# Designing a minibinder for a C-type lectin domain-containing protein

The target is a C-type lectin domain-containing protein from Caenorhabditis elegans.

Target sequence: MLLLLAVSLLGTVTCQTCETGWSVQGLRASGFWCVKVFLGTYTQPQAQAQCEAVGATLSGIQSANDAQVFQSLGLAALGGQSGSFWIGARRRAACQTQRITADCTAQNSFEWTDDTVTGTDGFVWNDKQPDNSDLNSGCAVLLASGPPVQWGNGMWAGAKLDDHVCDFVDKTPANPRRIRGYICGKRSN

Starting binder sequence: MSPRDRFILDYRDAVKRAKDAGASDALIDEARLQLHLFGENDDDAFLPELDRLKKELEDVVEAA

Modelled complex:
């Protein structure tokens, strides 16, 4: 009885939690994945460097459910306002100047830069995405929004992805999808 | 390749070359914003401003 309680306390406290301020996204092959939303106006490579400075990387997305978690964390960080967040995905080199084609599909045009994600279930794109509309959208963002938002010629749903220019410092006025931050992930300790 | 796509690729290259030649952050940011808005809106009304910006970017490269 006492030995089992002592083992349980030691085993559960030290192995299975994220540090304060980080949220458990789920279990990856490498252990628990811990994520945190940060605010700031950065390019995607700058956001990657910010994540690395705290021992993390821009986070990939394992599933549609994980995208919903990211949306909830993003909305909380924005006080309920809408905005987009850099994630750990890059367009494959062969697809950099391609629209959606037989060789560059919605599910295979991008790859995760977070080497703990498996498969393509996390590529939950907004309608018609990743269309490479400017032939320059080598990175991806996740939208946090309660209701869908209007921008350009489309309606955009939260917890879904869009492709975007990597070297973009977003100063777009009045854009409900404006890039407001980035999402870092790291293994639990 | 469509003439629209050829223009986009040439514009993209002009931005990169101007950035490498030391163009101001303000010019590069505006050039990227206008291309992004063009792609988001799929509206040829953006083309005159893109053409003006492309010439400005090319002038930076020529001056370097």
């Amino acid at each position: 009885m006492l030995l089992l309680l002592a083992v349980s306390l030691l085993g559960t406290v030290t192995c299975q939690t994220c540090e304060t301020g980080w949220s458990v996204q789920g279990l990856r092959a490498s252990g628990f994945w811990c994520v945190k939303v940060f605010l700031g106006t950065y390019t995607q490579p700058q956001a990657q460097a910010q994540c690395e400075a705290v021992g993390a990387t821009l986070s990939g997305i394992q599933s549609a459910n994980d995208a919903q978690v990211f949306q909830s964390l993003g909305l909380a960080a924005l006080g309920g306002q809408s905005g987009s967040f850099w994630i750990g995905a890059r367009r494959r080199a062969a697809c950099q100047t391609q629209r959606i084609t037989a060789d560059c599909t919605a599910q295979n045009s991008f790859e995760w830069t977070d080497d703990t994600v498996t498969g393509t279930d996390g590529f939950v794109w907004n309608d018609k995405q990743p269309d490479n509309s400017d032939l320059n959208s080598g990175c991806a963002v996740l939208l946090a929004s309660g209701p869908p938002v209007q921008w350009g010629n489309g309606m955009w749903a939260g917890a879904k992805l869009d492709d975007h220019v990597c070297d973009f410092v977003d100063k777009t006025p009045a854009n409900p999808r404006r890039i407001r931050g980035y999402i870092c992930g790291k293994r639990s300790n | 390749m469509s003439p629209r796509d050829r223009f986009i690729l040439d514009y993209r290259d002009a931005v990169k070359r101007a950035k490498d030649a030391g163009a101001s952050d303000a010019l590069i940011d505006e050039a990227r914003l206008q291309l992004h808005l063009f792609g988001e809106n799929d509206d040829d009304a953006f083309l005159p401003e893109l053409d003006r910006l492309k010439k400005e970017l090319e002038d930076v490269v020529e001056a370097a």

All structures and binding outcomes here are computed predictions, and none has been measured in the laboratory.

## The second helix and the adjoining loop

The binder's L33 packs against the target's F168 and T172. The change L33->E is predicted to impair binding. The variant has no reliable modelled pose, so its contacts cannot be read, but a charged carboxylate probably suits this partly hydrophobic surface poorly. Leucine stays.

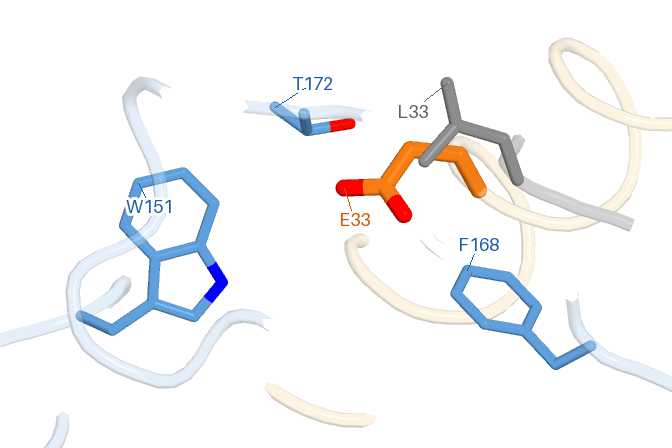
L33->E beside the target's W151, F168 and T172, with the old side chain in gray, the new one in orange and target residues in blue. The close-ups each come from a single predicted structure, whose polar contacts are dashed; the description keeps to bonds found in a majority of the models.

Consider N41->F, farther along the same helix, where asparagine only grazes the target's G152 and N153. It helps predicted binding. The phenylalanine packs against W151 and G152, and its broad ring likely buries surface that the small amide left exposed. This variant becomes the parent sequence, the best design so far and the basis for further changes.

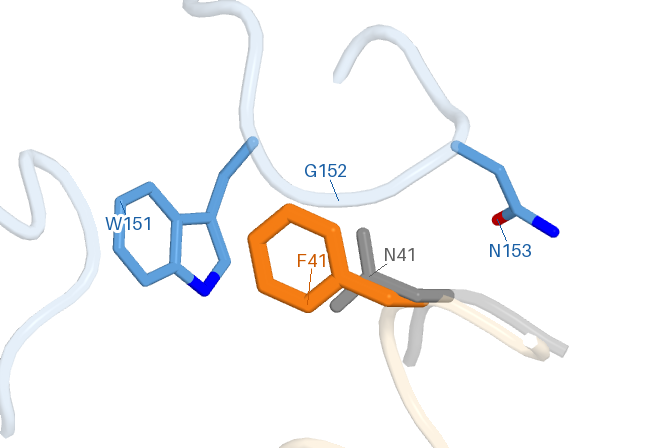
N41->F with the target's W151, G152 and N153.

The binder's D42, in the adjoining loop, lies just within reach of the target's N153. With D42->N, predicted binding holds steady. Asparagine makes the same marginal contact, suggesting that the charge matters little here. The parent sequence keeps D42.

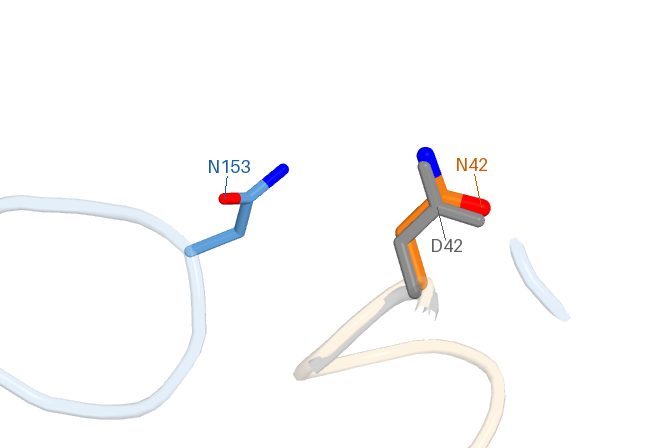
D42->N near the target's N153.

L37->V shortens a binder side chain that brushes the target's W151 and T172. This variant is a weaker predicted binder than the parent sequence and is set aside. Valine makes no consistent target contact, although elsewhere the binder's D29 pairs with K171, L33 packs on T172 and E40 packs on W151. These gains do not explain the decline. One possibility is that valine, branched close to the backbone, fits the helix less well.

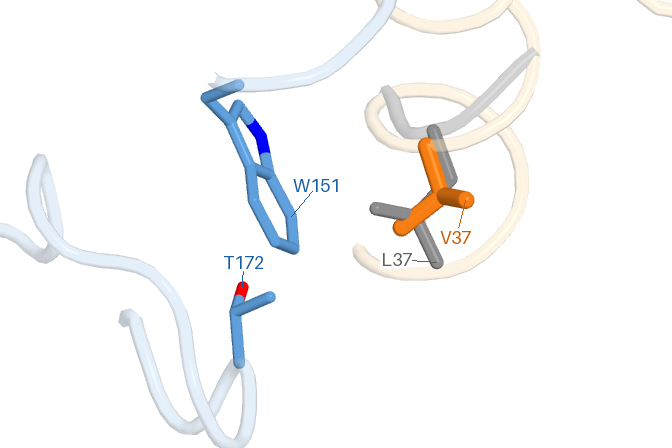
L37->V with the target's W151 and T172.

The binder's E40 hydrogen bonds to the target's W151, forms a salt bridge with R177 and makes a backbone-to-backbone hydrogen bond with N153. It also lies near the like-charged D162. When E40->F is introduced, the modelled complex is weaker. The ring packs against W151, W156 and R177, but this apparently cannot make up for the lost polar bonds. E40 is retained.

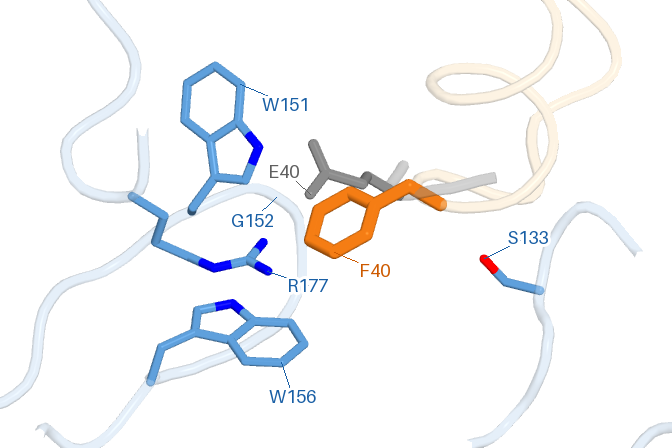
E40->F among the target's S133, W151, G152, W156 and R177.

F41->L replaces the binder ring that rests on the target's W151 and G152. The change is predicted to impair binding. Leucine packs only against W151, and the neighboring E40 loses its backbone bond to N153. Hydrophobicity alone thus seems insufficient: the larger, flatter ring may also hold this end of the helix in place. F41 stays.

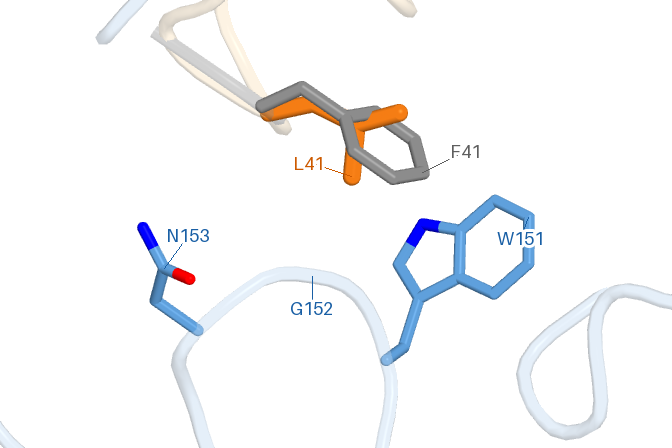
F41->L with the target's W151, G152 and N153.

Now take D29->E, earlier in the helix. The binder's aspartate pairs with the target's K171 in the starting design but has no lasting target contact in the parent sequence. The change improves predicted binding. Glutamate packs against V169 and forms a salt bridge with K171, probably because its extra methylene provides the reach. E29 joins F41 in the parent sequence.

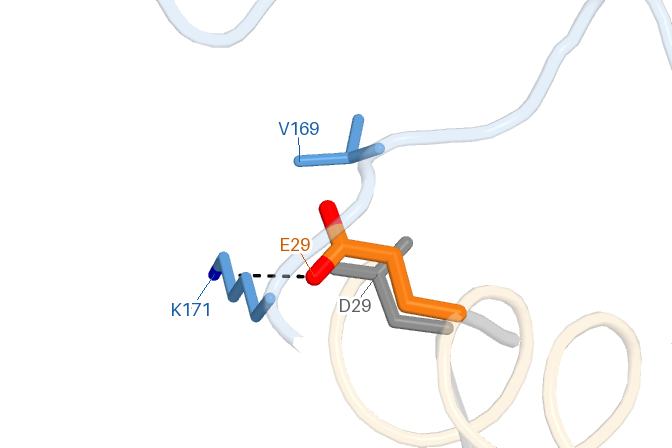
D29->E facing the target's V169 and K171.

## The first helix and position 40

In the binder's first helix, D5 forms a salt bridge with the target's R99 and packs on L135. With D5->W, predicted binding weakens. Tryptophan packs against R99, S133 and L135 but cannot supply the charge pairing. Elsewhere, the binder's F41 gains a backbone hydrogen bond to N153, while R12 and H36 lose hydrogen bonds to N136 and H164, respectively. The bulky ring may shift the whole binder, and D5 is kept.

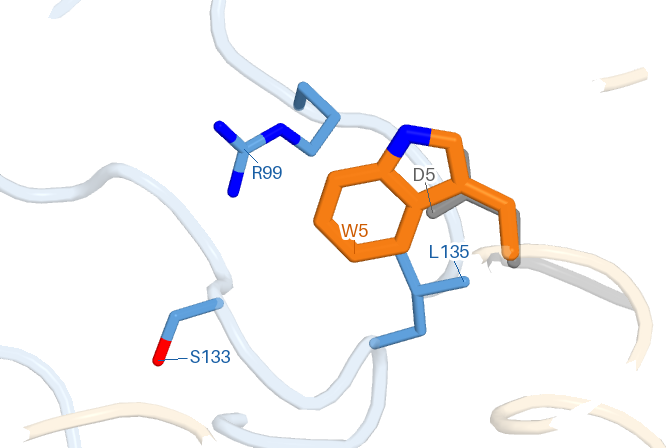
D5->W against the target's R99, S133 and L135.

R12->N replaces a binder arginine that hydrogen bonds to the backbone of the target's L135 and both bonds to and packs against N136. The variant is a far stronger predicted binder than the parent sequence. Asparagine instead hydrogen bonds to the backbone of D134, while the binder's L33 loses contact with F168 and H36 loses its bond to H164. The contacts alone do not account for so large a gain. A short, neutral side chain may simply settle against this target loop more easily than a long, charged one. N12 is carried forward.

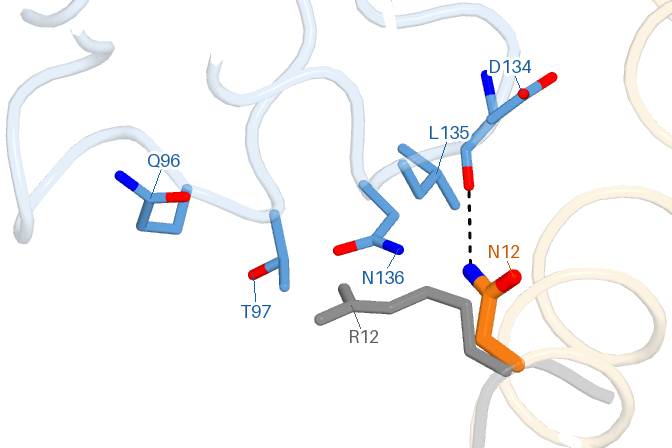
R12->N with the target's Q96, T97, D134, L135 and N136.

Back in the second helix, E40->L alters the glutamate that bonds to the target's W151, N153 and R177. When it is introduced, the modelled complex is weaker. Leucine packs on W151 and G152 without making those bonds, and the binder's L33 loses contact with T172. Both an aromatic and an aliphatic replacement fare worse, suggesting that the polar bonds outweigh any repulsion from the target's D162. Glutamate remains.

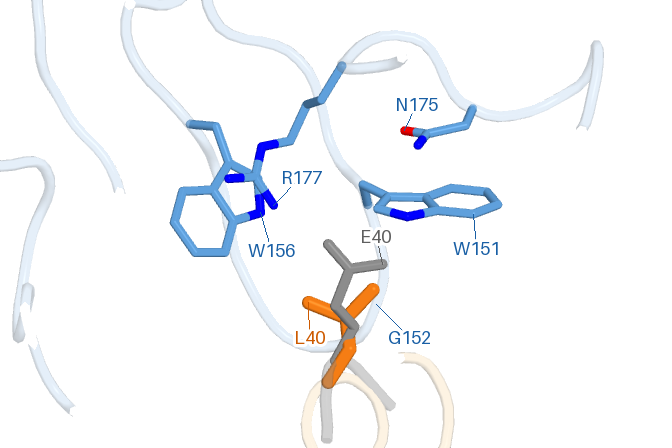
E40->L among the target's W151, G152, W156, N175 and R177.

The binder's I8, in the first helix, packs against the target's D134 and L135. The change I8->F leaves predicted binding about where it was. Phenylalanine touches the same residues, and the binder's N12 gains packing on N136, while L33 and L35 lose their contacts with T172 and D134. The site seems to accommodate a larger hydrophobic group without rewarding it, so I8 stays.

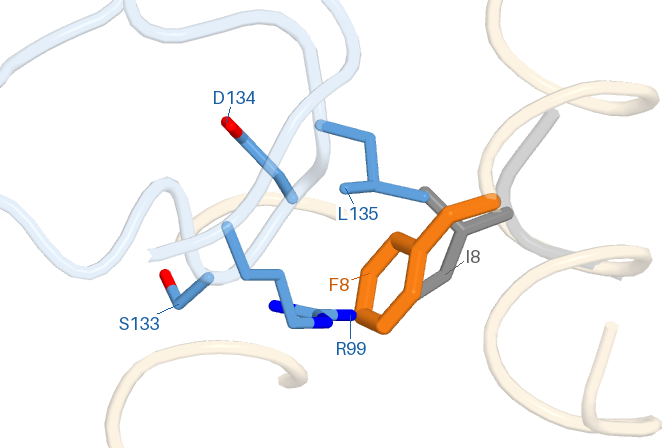
I8->F with the target's R99, S133, D134 and L135.

## The second helix and the target's D167 to T172 loop

Consider E29->K, which reverses the charge of the binder residue that packs on the target's V169 and pairs with K171. It hurts predicted binding. Lysine still reaches V169 but brings a positive charge close to K171, and the binder's L33 loses contact with T172. Repulsion is the likely cause, and the change is discarded.

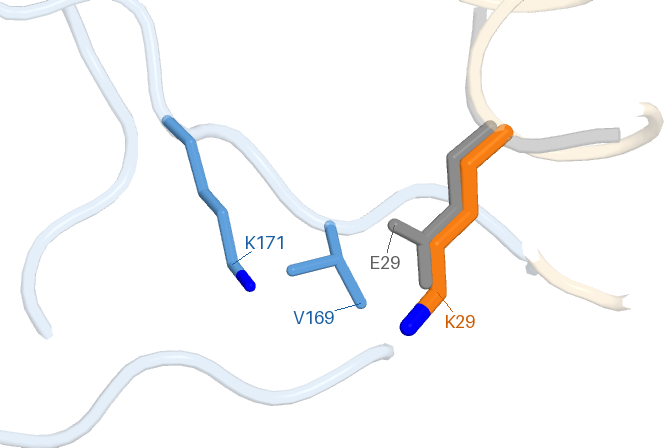
E29->K facing the target's V169 and K171.

The binder's R32 packs on the target's D167 and F168, and engages D167 through both a salt bridge and a hydrogen bond to its backbone. With R32->M, predicted binding holds steady. Methionine preserves the packing and neither polar bond. Arginine's long hydrocarbon stem may therefore do much of the work, with its exposed salt bridge offering little advantage over contact with water. The parent sequence retains R32.

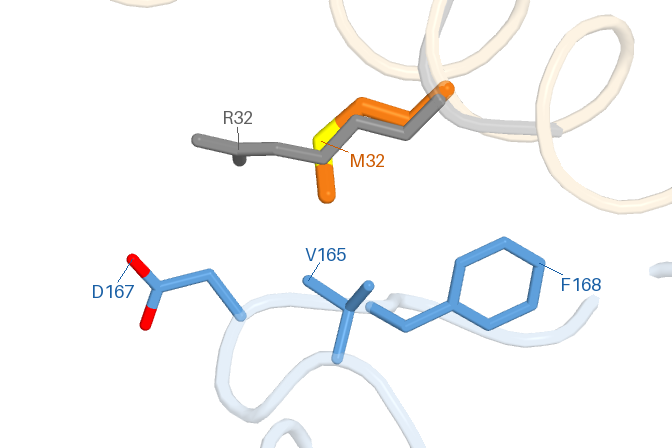
R32->M with the target's V165, D167 and F168.

E29->Q removes the charge from the binder residue that meets the target's V169 and K171, while preserving its length. The variant is comparable to the parent sequence in predicted binding. Glutamine hydrogen bonds to the backbones of D167 and V169 and packs on F168. Its neighbors also rearrange: R32 gains packing on V165 but loses its bond to the D167 backbone, L33 trades T172 for F168, and H36 trades packing on H164 for a bond to D170. These new contacts plausibly compensate for the missing salt bridge. E29 stays.

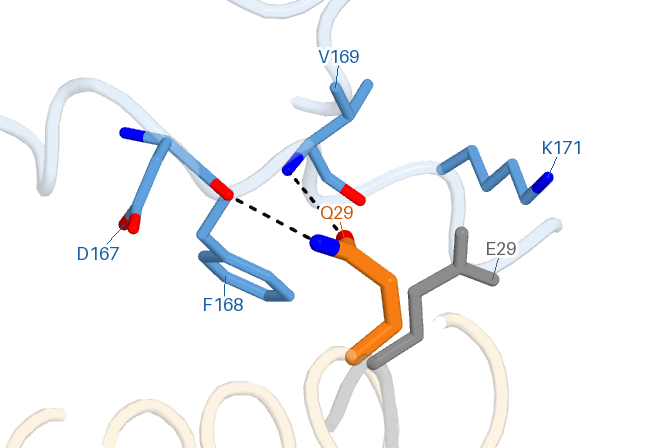
E29->Q with the target's D167, F168, V169 and K171.

L37->Y enlarges the binder side chain that lightly touches the target's W151 and T172. When it is introduced, the modelled complex is weaker. Tyrosine hydrogen bonds to T172, but the binder's L33 loses its packing on that residue. Since valine also fares worse, leucine's shape may matter more than its sparse contacts suggest. L37 is kept.

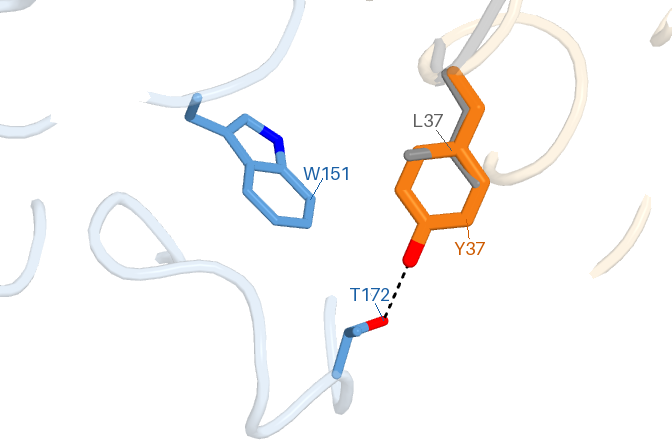
L37->Y with the target's W151 and T172.

## The resulting interface

The best design carries R12->N + D29->E + N41->F. It is predicted to bind far better than the starting design, and its interface is modelled with confidence.

Final binder sequence: MSPRDRFILDYNDAVKRAKDAGASDALIEEARLQLHLFGEFDDDAFLPELDRLKKELEDVVEAA

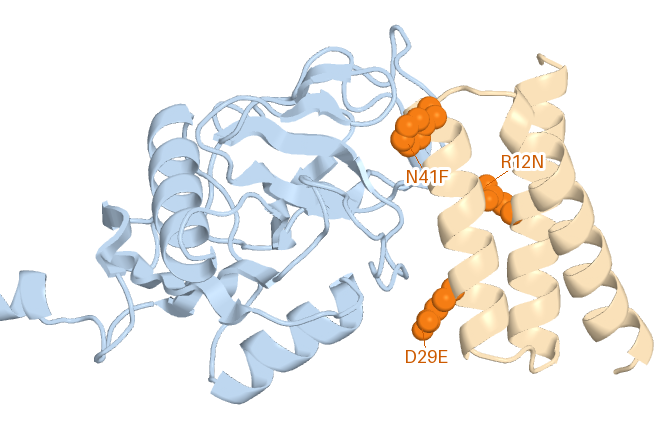
The whole final complex, with the target in pale blue, the binder in pale orange and the side chains that differ from the start as orange spheres.

On the binder's first helix, the predictions favor an aspartate at position 5 to pair with the target's R99, a hydrophobic residue at 8 against D134 and L135, and a short, neutral asparagine at 12 to bond with the D134 backbone. Replacing arginine at 12 brings the largest predicted gain.

On the second helix, they favor glutamate or glutamine at 29 near the target's V169 and K171, a long side chain at 32 to lie on D167 and F168, and leucines at 33 and 37. Position 40 is best served by a glutamate bonding to W151 and R177, and position 41 by a phenylalanine covering W151 and G152. The binder's L9, K19, L35 and H36 also contact the target, but their preferences are untested.

The predictions argue against a positive charge facing the target's K171, an acid at binder position 33, valine or tyrosine at 37, and leucine in place of the ring at 41. They also disfavor trading the salt bridges at 5 and 40 for hydrophobic bulk, even when the replacement packs against the target.